A protein surface that mixes charged side chains with small greasy patches poses an awkward chemical problem. A binder gains by covering the grease, but every polar group it buries on the way loses its water and needs a new partner. Here that surface is a largely helical site on maleylpyruvate isomerase from Nocardioides, and the binder is a 72-residue miniprotein. Every gain, loss and neutral effect below is a computational estimate, as is every structure.

The target sequence: MFVSVAHAVKPTHRSTFSRSTDSGPIVHPGGWPAGRWHDGDVTDLTRPSPDQIARADQSLVRTVDGLPDADYAGGSLLPDWTRGHVIAHLTLNAEGLAGVLHGAHLGQPQAMYASPEGRDADIAELATADPATLRERFLASTTQFADALGAMHEDDWAGRFERTPGGPEFALVNVALMRVRELEIHHADLDAGYSPADWPEDFRLLLLESMTKRPYPAPFTVRPTDLDRSWHYGEGEGGPVVSGTSYELGWWLTGRGAGEGLTTDAGTLPEVESW

The starting binder: MTVEEFDKFIEELIEDFEEAVENSGLSEKTQEKIRREFYYDILYLKTSFYLLGPALFQEKHGIHTLKDLMNF

Modelled complex:
């Protein structure tokens, strides 16, 4: 366990693809213009800070590294998935994102997954590994992702990628938003002592905002009792108002839970799809 | 600080830490606990530092990522 964490996060002598030699130009993000590009606009809530992602990552790693082997076979909060399945998914997701970044850096774009069916099969297979093997690969995947980030040059971030070949494309900068949602939502799914109530406020805001862009059968509004704002979901105006804490609303919006603790001015809660 | 300078800093930090723990006289159980927390912090530092690039890229270009994430 301890050796696995040390191995996973320790730089190798080639831990970074080192984008620069000692004699090469220094590439860093200095010289950002003082920003009128967001004059009067305080925050894009779906743009996570580096600190937000680093905290989520460290928190998840601590939970998985501390999870007893016997608990891997236990059920998660996801239907038909054990904790091992959740950890296998997180592992392959991090490896897939690292591959996307690495391909972009090398000028050899690759999809995140070979196919949807291949993804599902790989998760099921990895979930059958013994817990120590799965944990070690999970921990290594977090370092592999971080090292792939470190190898990127500024111009590499202008690129796009596909989830699967021929599928929808996404901007590479979206990897940050994708990563933080994977970390925080599935950390709660593990049912290993971390719950939606533990979500930091910046993640709750990001989740509520980012979920506005998903399709919904009918419009509705959520009104958190613990935040000073509301969010609207679905096309058009109107629809029910759903109230509760930000984390209860966020959990429900991902299709998780039955909306326990939520109230509405209609008879039933709106329909949402699983995230 | 460049990525190359940061990477070197992390390598030296880990080397110094491991030497200090090896010479600490602490029990194996205490050394294990201290190493776990240290390496969780190393992961935090690396992730936070390497994400500065894409964060600044988004700020520089005024990119709103949400439109590209519809239907995930």
């Amino acid at each position: 366990m301890f050796v696995s964490v040390a191995h996973a996060v320790k730089p190798t002598h080639r831990s970074t693809f080192s984008r620069s030699t000692d004699s090469g130009p220094i590439v860093h993000p200095g010289g950002w213009p003082a920003g009128r590009w967001h004059d009067g606009d305080v925050t894009d809530l779906t743009r996570p800070s580096p600190d937000q992602i680093a905290r989520a990552d460290q928190s998840l790693v601590r939970t998985v590294d501390g999870l007893p082997d016997a608990d891997y076979a236990g059920g998660s909060l996801l239907p038909d998935w054990t904790r091992g399945h959740v950890i296998a998914h997180l592992t392959l997701n991090a490896e897939g994102l690292a591959g996307v970044l690495h391909g972009a850096h090398l000028g050899q774009p690759q999809a995140m997954y070979a196919s949807p069916e291949g993804r599902d099969a790989d998760i099921a297979e990895l979930a059958t590994a013994d817990p120590a093997t799965l944990r070690e690969r999970f921990l290594a995947s977090t370092t592999q992702f971080a090292d792939a980030l470190g190898a990127m040059h500024e111009d590499d971030w202008a690129g796009r990628f596909e989830r699967t070949p021929g599928g929808p494309e996404f901007a590479l900068v979206n990897v940050a938003l994708m990563r933080v949602r994977e970390l925080e939502i599935h950390h709660a799914d593990l049912d290993a002592g971390y719950s939606p109530a533990d979500w930091p406020e910046d993640f709750r805001l990001l989740l509520l905002e980012s979920m506005t862009k998903r399709p919904y059968p009918a419009p509705f509004t959520v009104r958190p009792t613990d935040l000073d704002r509301s969010w609207h979901y679905g096309e058009g105006e109107g629809g029910p108002v759903v109230s509760g804490t930000s984390y209860e609303l966020g959990w429900w919006l991902t299709g998780r839970g039955a909306g326990e603790g939520l109230t509405t001015d209609a008879g039933t809660l709106p329909e949402v799809e699983s995230w | 600080m460049t990525v190359e300078e940061f990477d070197k800093f992390i390598e030296e930090l880990i080397e110094d830490f491991e030497e200090a723990v090896e010479n600490s006289g602490l029990s194996e159980k205490t050394q294990e606990k201290i190493r776990r927390e240290f390496y969780y912090d190393i992961l935090y530092l690396k992730t936070s530092f390497y994400l500065l690039g894409p964060a600044l890229f988004q700020e520089k270009h005024g990119i709103h990522t949400l439109k590209d994430l519809m239907n995930f």

The binder lays its second helix across the site, with its third helix alongside. Each mutant is built on and compared with the template, meaning the best design so far.

Under the Y40→F mutation, interaction with the target is predicted to be strongly disfavoured. Binder Y40 lies against target Q58, V61, R62 and D65, hydrogen bonding to D65 and, through its backbone, to Q58. Phenylalanine keeps the ring but drops the hydroxyl, and the mutant has no reliable placement. That hydroxyl, a natural donor for an aspartate, probably helps fix the helix in position.

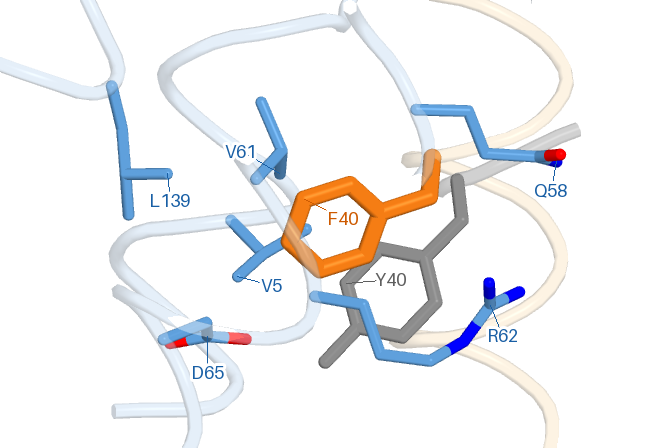
Y40→F overlaid on the template's pose near target Q58, V61, R62 and D65, with the old side chain gray, the new one orange and target residues blue. Only one of the repeated predictions is pictured each time, with dashes for its possible hydrogen bonds; some don't hold up in repeat predictions, and the text doesn't count them.

Together, V3→K, Y44→L and Q58→E leave the binder's predicted hold much looser. Binder Y44 had covered target A54, R55 and Q58 and hydrogen bonded to D51, a bond leucine's side chain cannot make. The binder's own Q58 had rested on target R47 and V173, while V3 only grazed target G150. No convincing complex forms, and the three mutations cannot be judged separately.

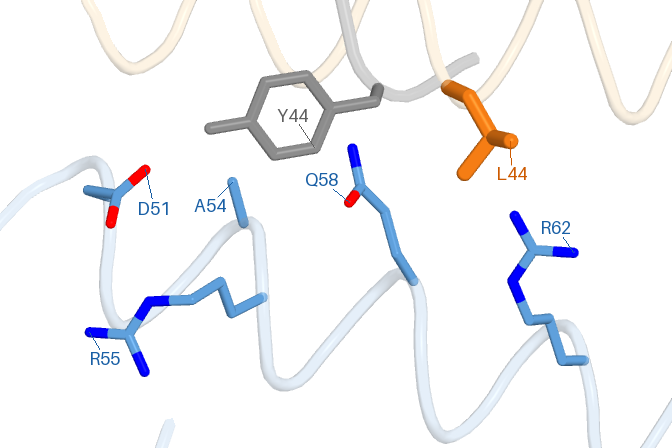
Y44→L with target D51, A54, R55, Q58 and R62.

E32→S is expected to weaken the complex greatly. Binder E32, in the second helix, has no lasting contact with the target, yet the mutant finds no dependable pose. The contacts do not explain this.

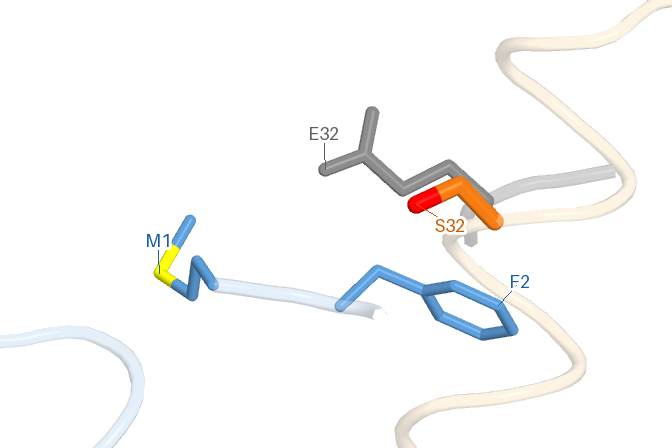
E32→S overlaid on the template's pose, with target M1 and F2.

With Y40→V, the modelled interaction is heavily disfavoured. Valine still touches target Q58, V61 and R62, but both hydrogen bonds disappear and the binder sits differently. Neither valine nor phenylalanine offers anything to target D65, which suggests that hydrophobic contact alone is not enough here.

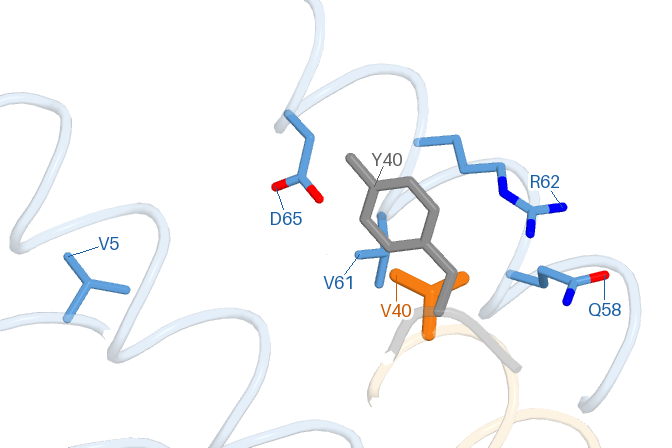
Y40→V with target V5, Q58, V61, R62 and D65.

Combining D7→N, E37→S and L66→W leaves the computed grip far looser. Binder D7 had no regular partner, but E37 formed a salt bridge with target R62, and L66, in the third helix, nestled against target T46, S210 and K213. The lost charge pair or the bulk of tryptophan could each be why this mutant has no well-defined pose.

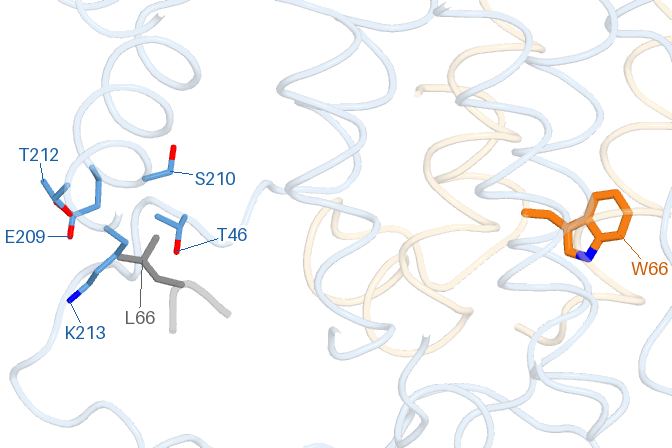
L66→W overlaid on the template's pose, with target T46, S210 and K213.

The trio I42→T, P54→A and F57→R is expected to weaken the complex severely. Binder P54 and F57 both leaned on target W157, with F57 also covering A158 and V173, while I42 made no consistent contact. The mutant cannot be placed with confidence. Putting a charge on that nonpolar patch is a plausible cause, though it is not tested alone.

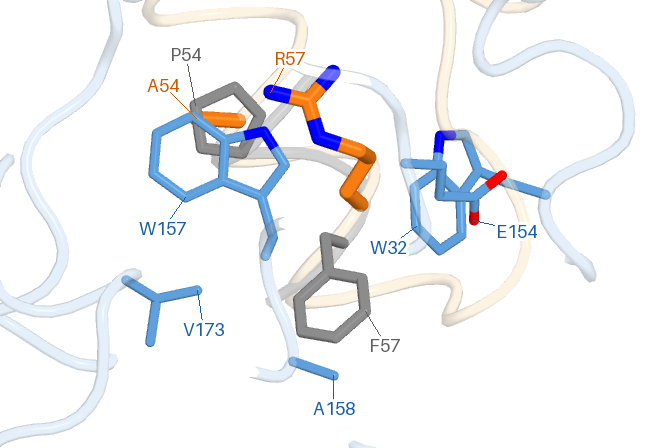
F57→R and P54→A overlaid on the template's pose, with target W157, A158 and V173.

Under E32→I, binding is predicted to be sharply disfavoured. As with serine, no trustworthy pose emerges, although there was no stable target contact to lose. Both replacements remove a charge and suit a helix less well than glutamate, so the cost may lie within the binder itself.

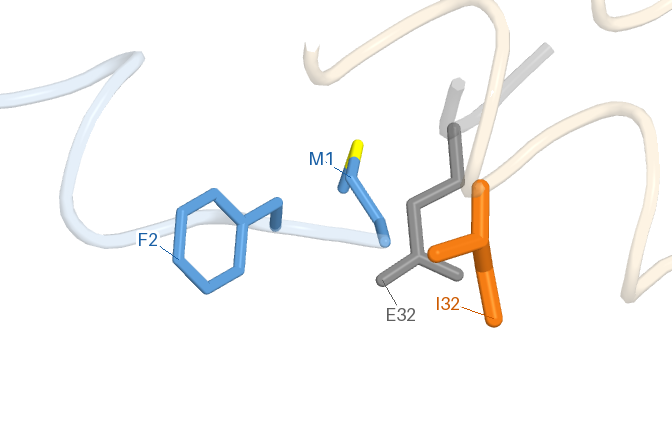
E32→I with target M1 and F2.

V3→S leaves the predicted hold looser than the template's. Either side chain at this first-helix position merely brushes target G150. The binder shifts and its E59 gains a salt bridge to target R47, so the contacts give no clear reason for the decline.

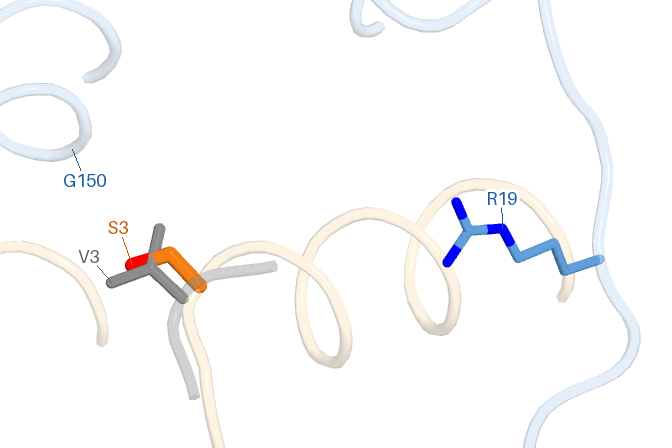
V3→S with target R19 and G150.

Taken together, E32→D, R36→E and E59→W are expected to make the complex much weaker. None of these binder positions had been firmly engaged: R36 skimmed target V5 and D65, and E59 skimmed R47. Reversing the charge near D65 could be repulsive, but position 32 has already proved sensitive, so the lack of a credible pose has more than one possible source.

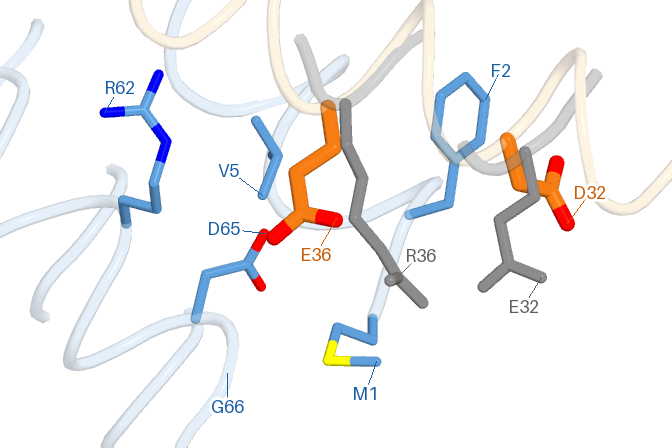
R36→E and E32→D overlaid on the template's pose, with target M1, F2, V5, R62 and D65.

Under L52→Q, interaction with the target is predicted to be favoured. Binder position 52 rests on target P50 both before and after, with some shift in the pose. Glutamine may suit a partly exposed spot, its methylenes touching the proline while its amide stays in water, though no new bond at this position accounts for the gain. This mutant becomes the template.

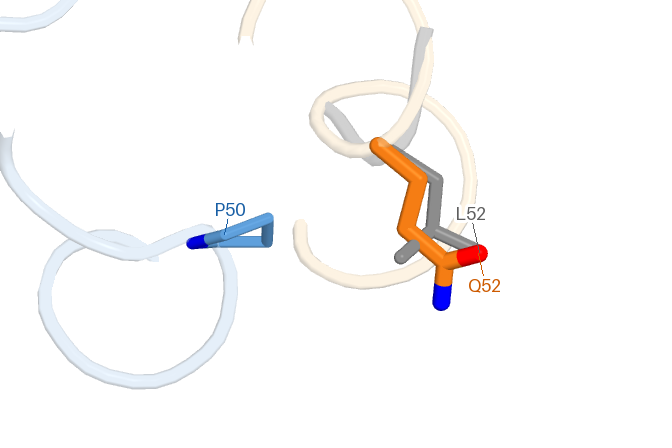
L52→Q with target P50.

K60→E loosens the modelled hold. Binder K60 formed a salt bridge with target E154, and glutamate puts two negative charges side by side, the likely source of the penalty. As the binder shifts, its Q58 gains a hydrogen bond to the backbone of target V173, but its H64, T65 and D68 lose their contacts with target D44, N174 and A171. The lysine stays.

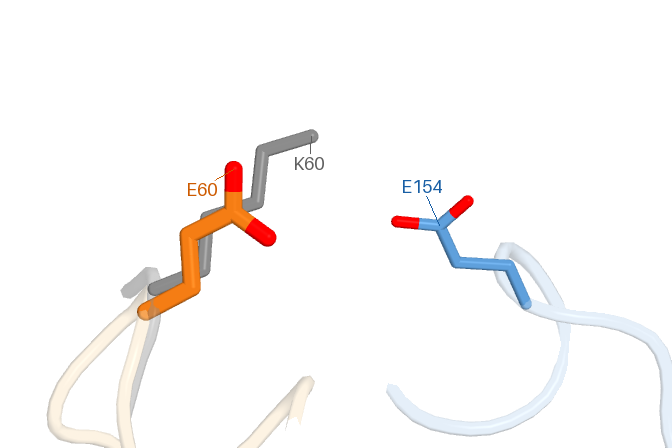
K60→E with target E154.

Y39→F is expected to strengthen the complex. In the template, binder Y39 lies against the target's N-terminal F2, V5, A6, V9 and K10. Phenylalanine instead meets target V61 and L139, a greasy pair that may suit a ring with no hydroxyl to bury. The accompanying shift costs binder R35 and I42 their N-terminal contacts, and D41 its hydrogen bond to target Q58. The mutation is carried forward.

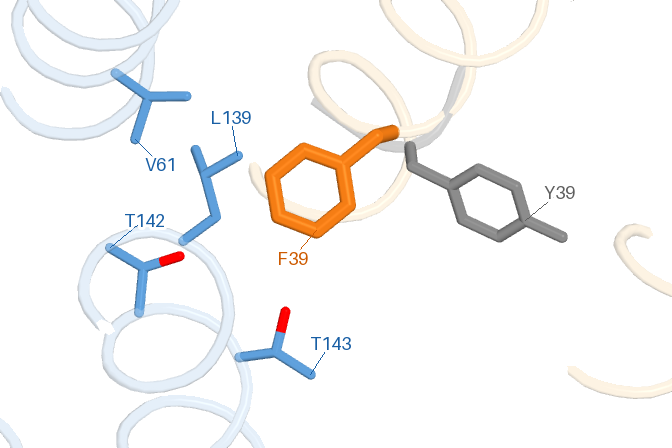
Y39→F with target V61, L139, T142 and T143, the old binder overlaid on the new pose.

With F39→Y, P54→Q and H61→N, the computed interaction is favoured. The restored tyrosine returns to target V5, and binder position 61 has no persistent contact either way. Binder Q54 keeps proline's contact with target W157 and also reaches V173, hydrogen bonding to its backbone as proline cannot.

The pose adjusts too: binder A55 and Q58 gain hydrogen bonds to target R47, and D41 regains its bond to target Q58, while T47 slips off target I53. Q54 is an appealing explanation, but no mutant isolates it. All three mutations enter the template.

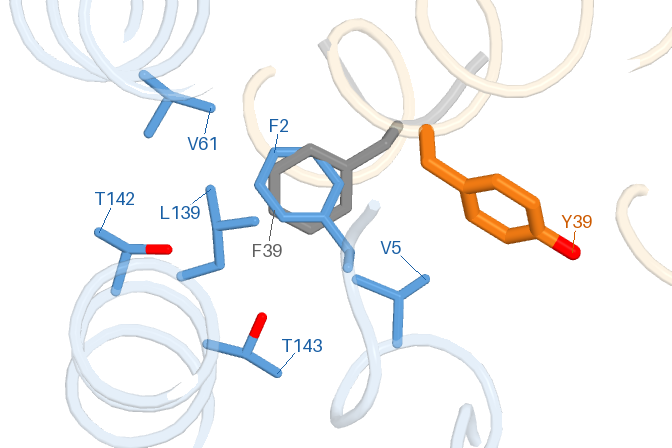
F39→Y with target F2, V5, V61, L139, T142 and T143.

K8→R leaves the predicted hold about as it was. Binder K8, in the first helix, had no settled partner, whereas arginine touches target S15 in a shifted pose. The charge is the same and the added contact apparently counts for little, so the template keeps lysine.

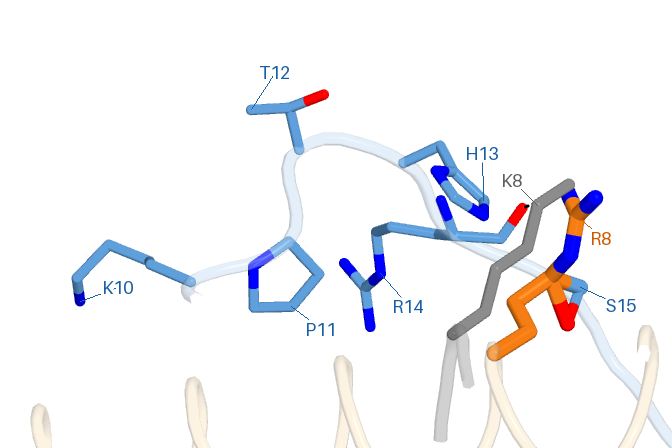
K8→R with the target stretch from K10 to S15.

The set E5→Q, K8→M and L66→E is expected to weaken the complex drastically. In this template, binder L66 sits among target L45, L177, L206 and E209, and its backbone hydrogen bonds to that of L45. Glutamate instead pairs with target R160 in a different binding arrangement. Binder M8 picks up target F17, and position 5 stays unengaged. Losing a leucine that fits among other leucines is the likeliest cause, although the effects are mixed together.

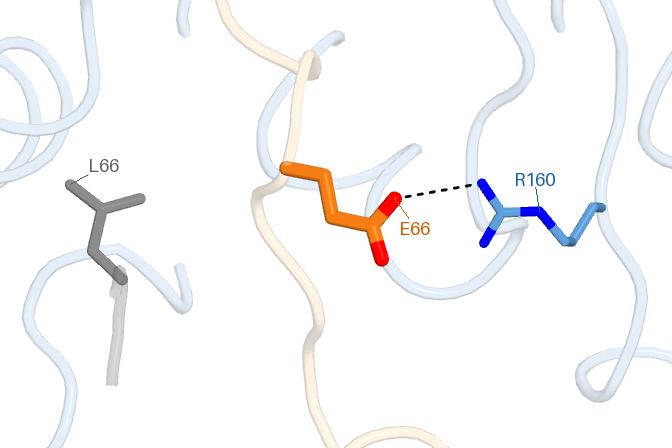
L66→E with target R160, the old binder overlaid on the new pose.

Under E59→W, now on its own, binding is predicted to be strongly disfavoured. In the present template, binder E59 forms a salt bridge with target R47. Tryptophan can lie against that arginine but cannot balance its charge, and the binder adopts another pose. The charge pair appears to be worth more than the larger surface.

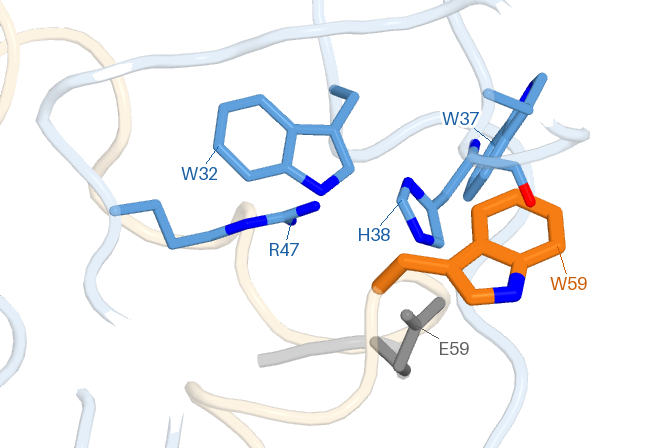
E59→W with target W32, W37, H38 and R47, the old binder overlaid on the new pose.

The best design overall carries L52→Q, P54→Q and H61→N, with position 39 back at tyrosine. It is predicted to bind far better than the starting binder, and its interface is modelled with confidence.

Its sequence: MTVEEFDKFIEELIEDFEEAVENSGLSEKTQEKIRREFYYDILYLKTSFYLQGQALFQEKNGIHTLKDLMNF

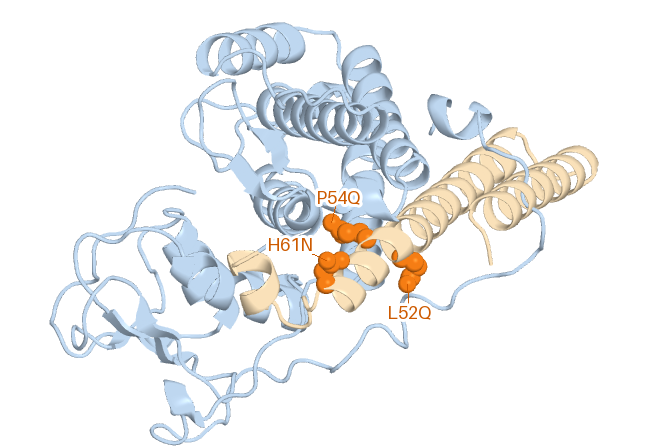
The whole final complex, with the target pale blue, the binder pale orange and side chains that differ from the start shown as orange spheres.

The predictions favour a long helix that covers this target's nonpolar patches while pairing with the charges around them. Single mutations make the clearest case for tyrosine at binder position 40, bonded to target D65, an acid at 59 facing target R47, and lysine at 60 facing target E154. Glutamine is preferred to leucine at 52, while 39 works with either tyrosine or phenylalanine.

Evidence from combined mutations is less direct. It favours keeping binder E37 opposite target R62, Y44 bonded to target D51, Q54 and F57 over target W157 and V173, and L66 among the target's leucines. Binder L43, Y50 and L51 supply further packing in the model, and K46 pairs with target D147, but these go untested.

The changes to avoid are removing the hydroxyl at 40, placing an acid beside target E154, trading the salt bridge at 59 for bulk, and probably putting charges at 57 or 66. Binder E32 and V3 are also best left alone, since even residues with little or no target contact can matter to the predicted complex.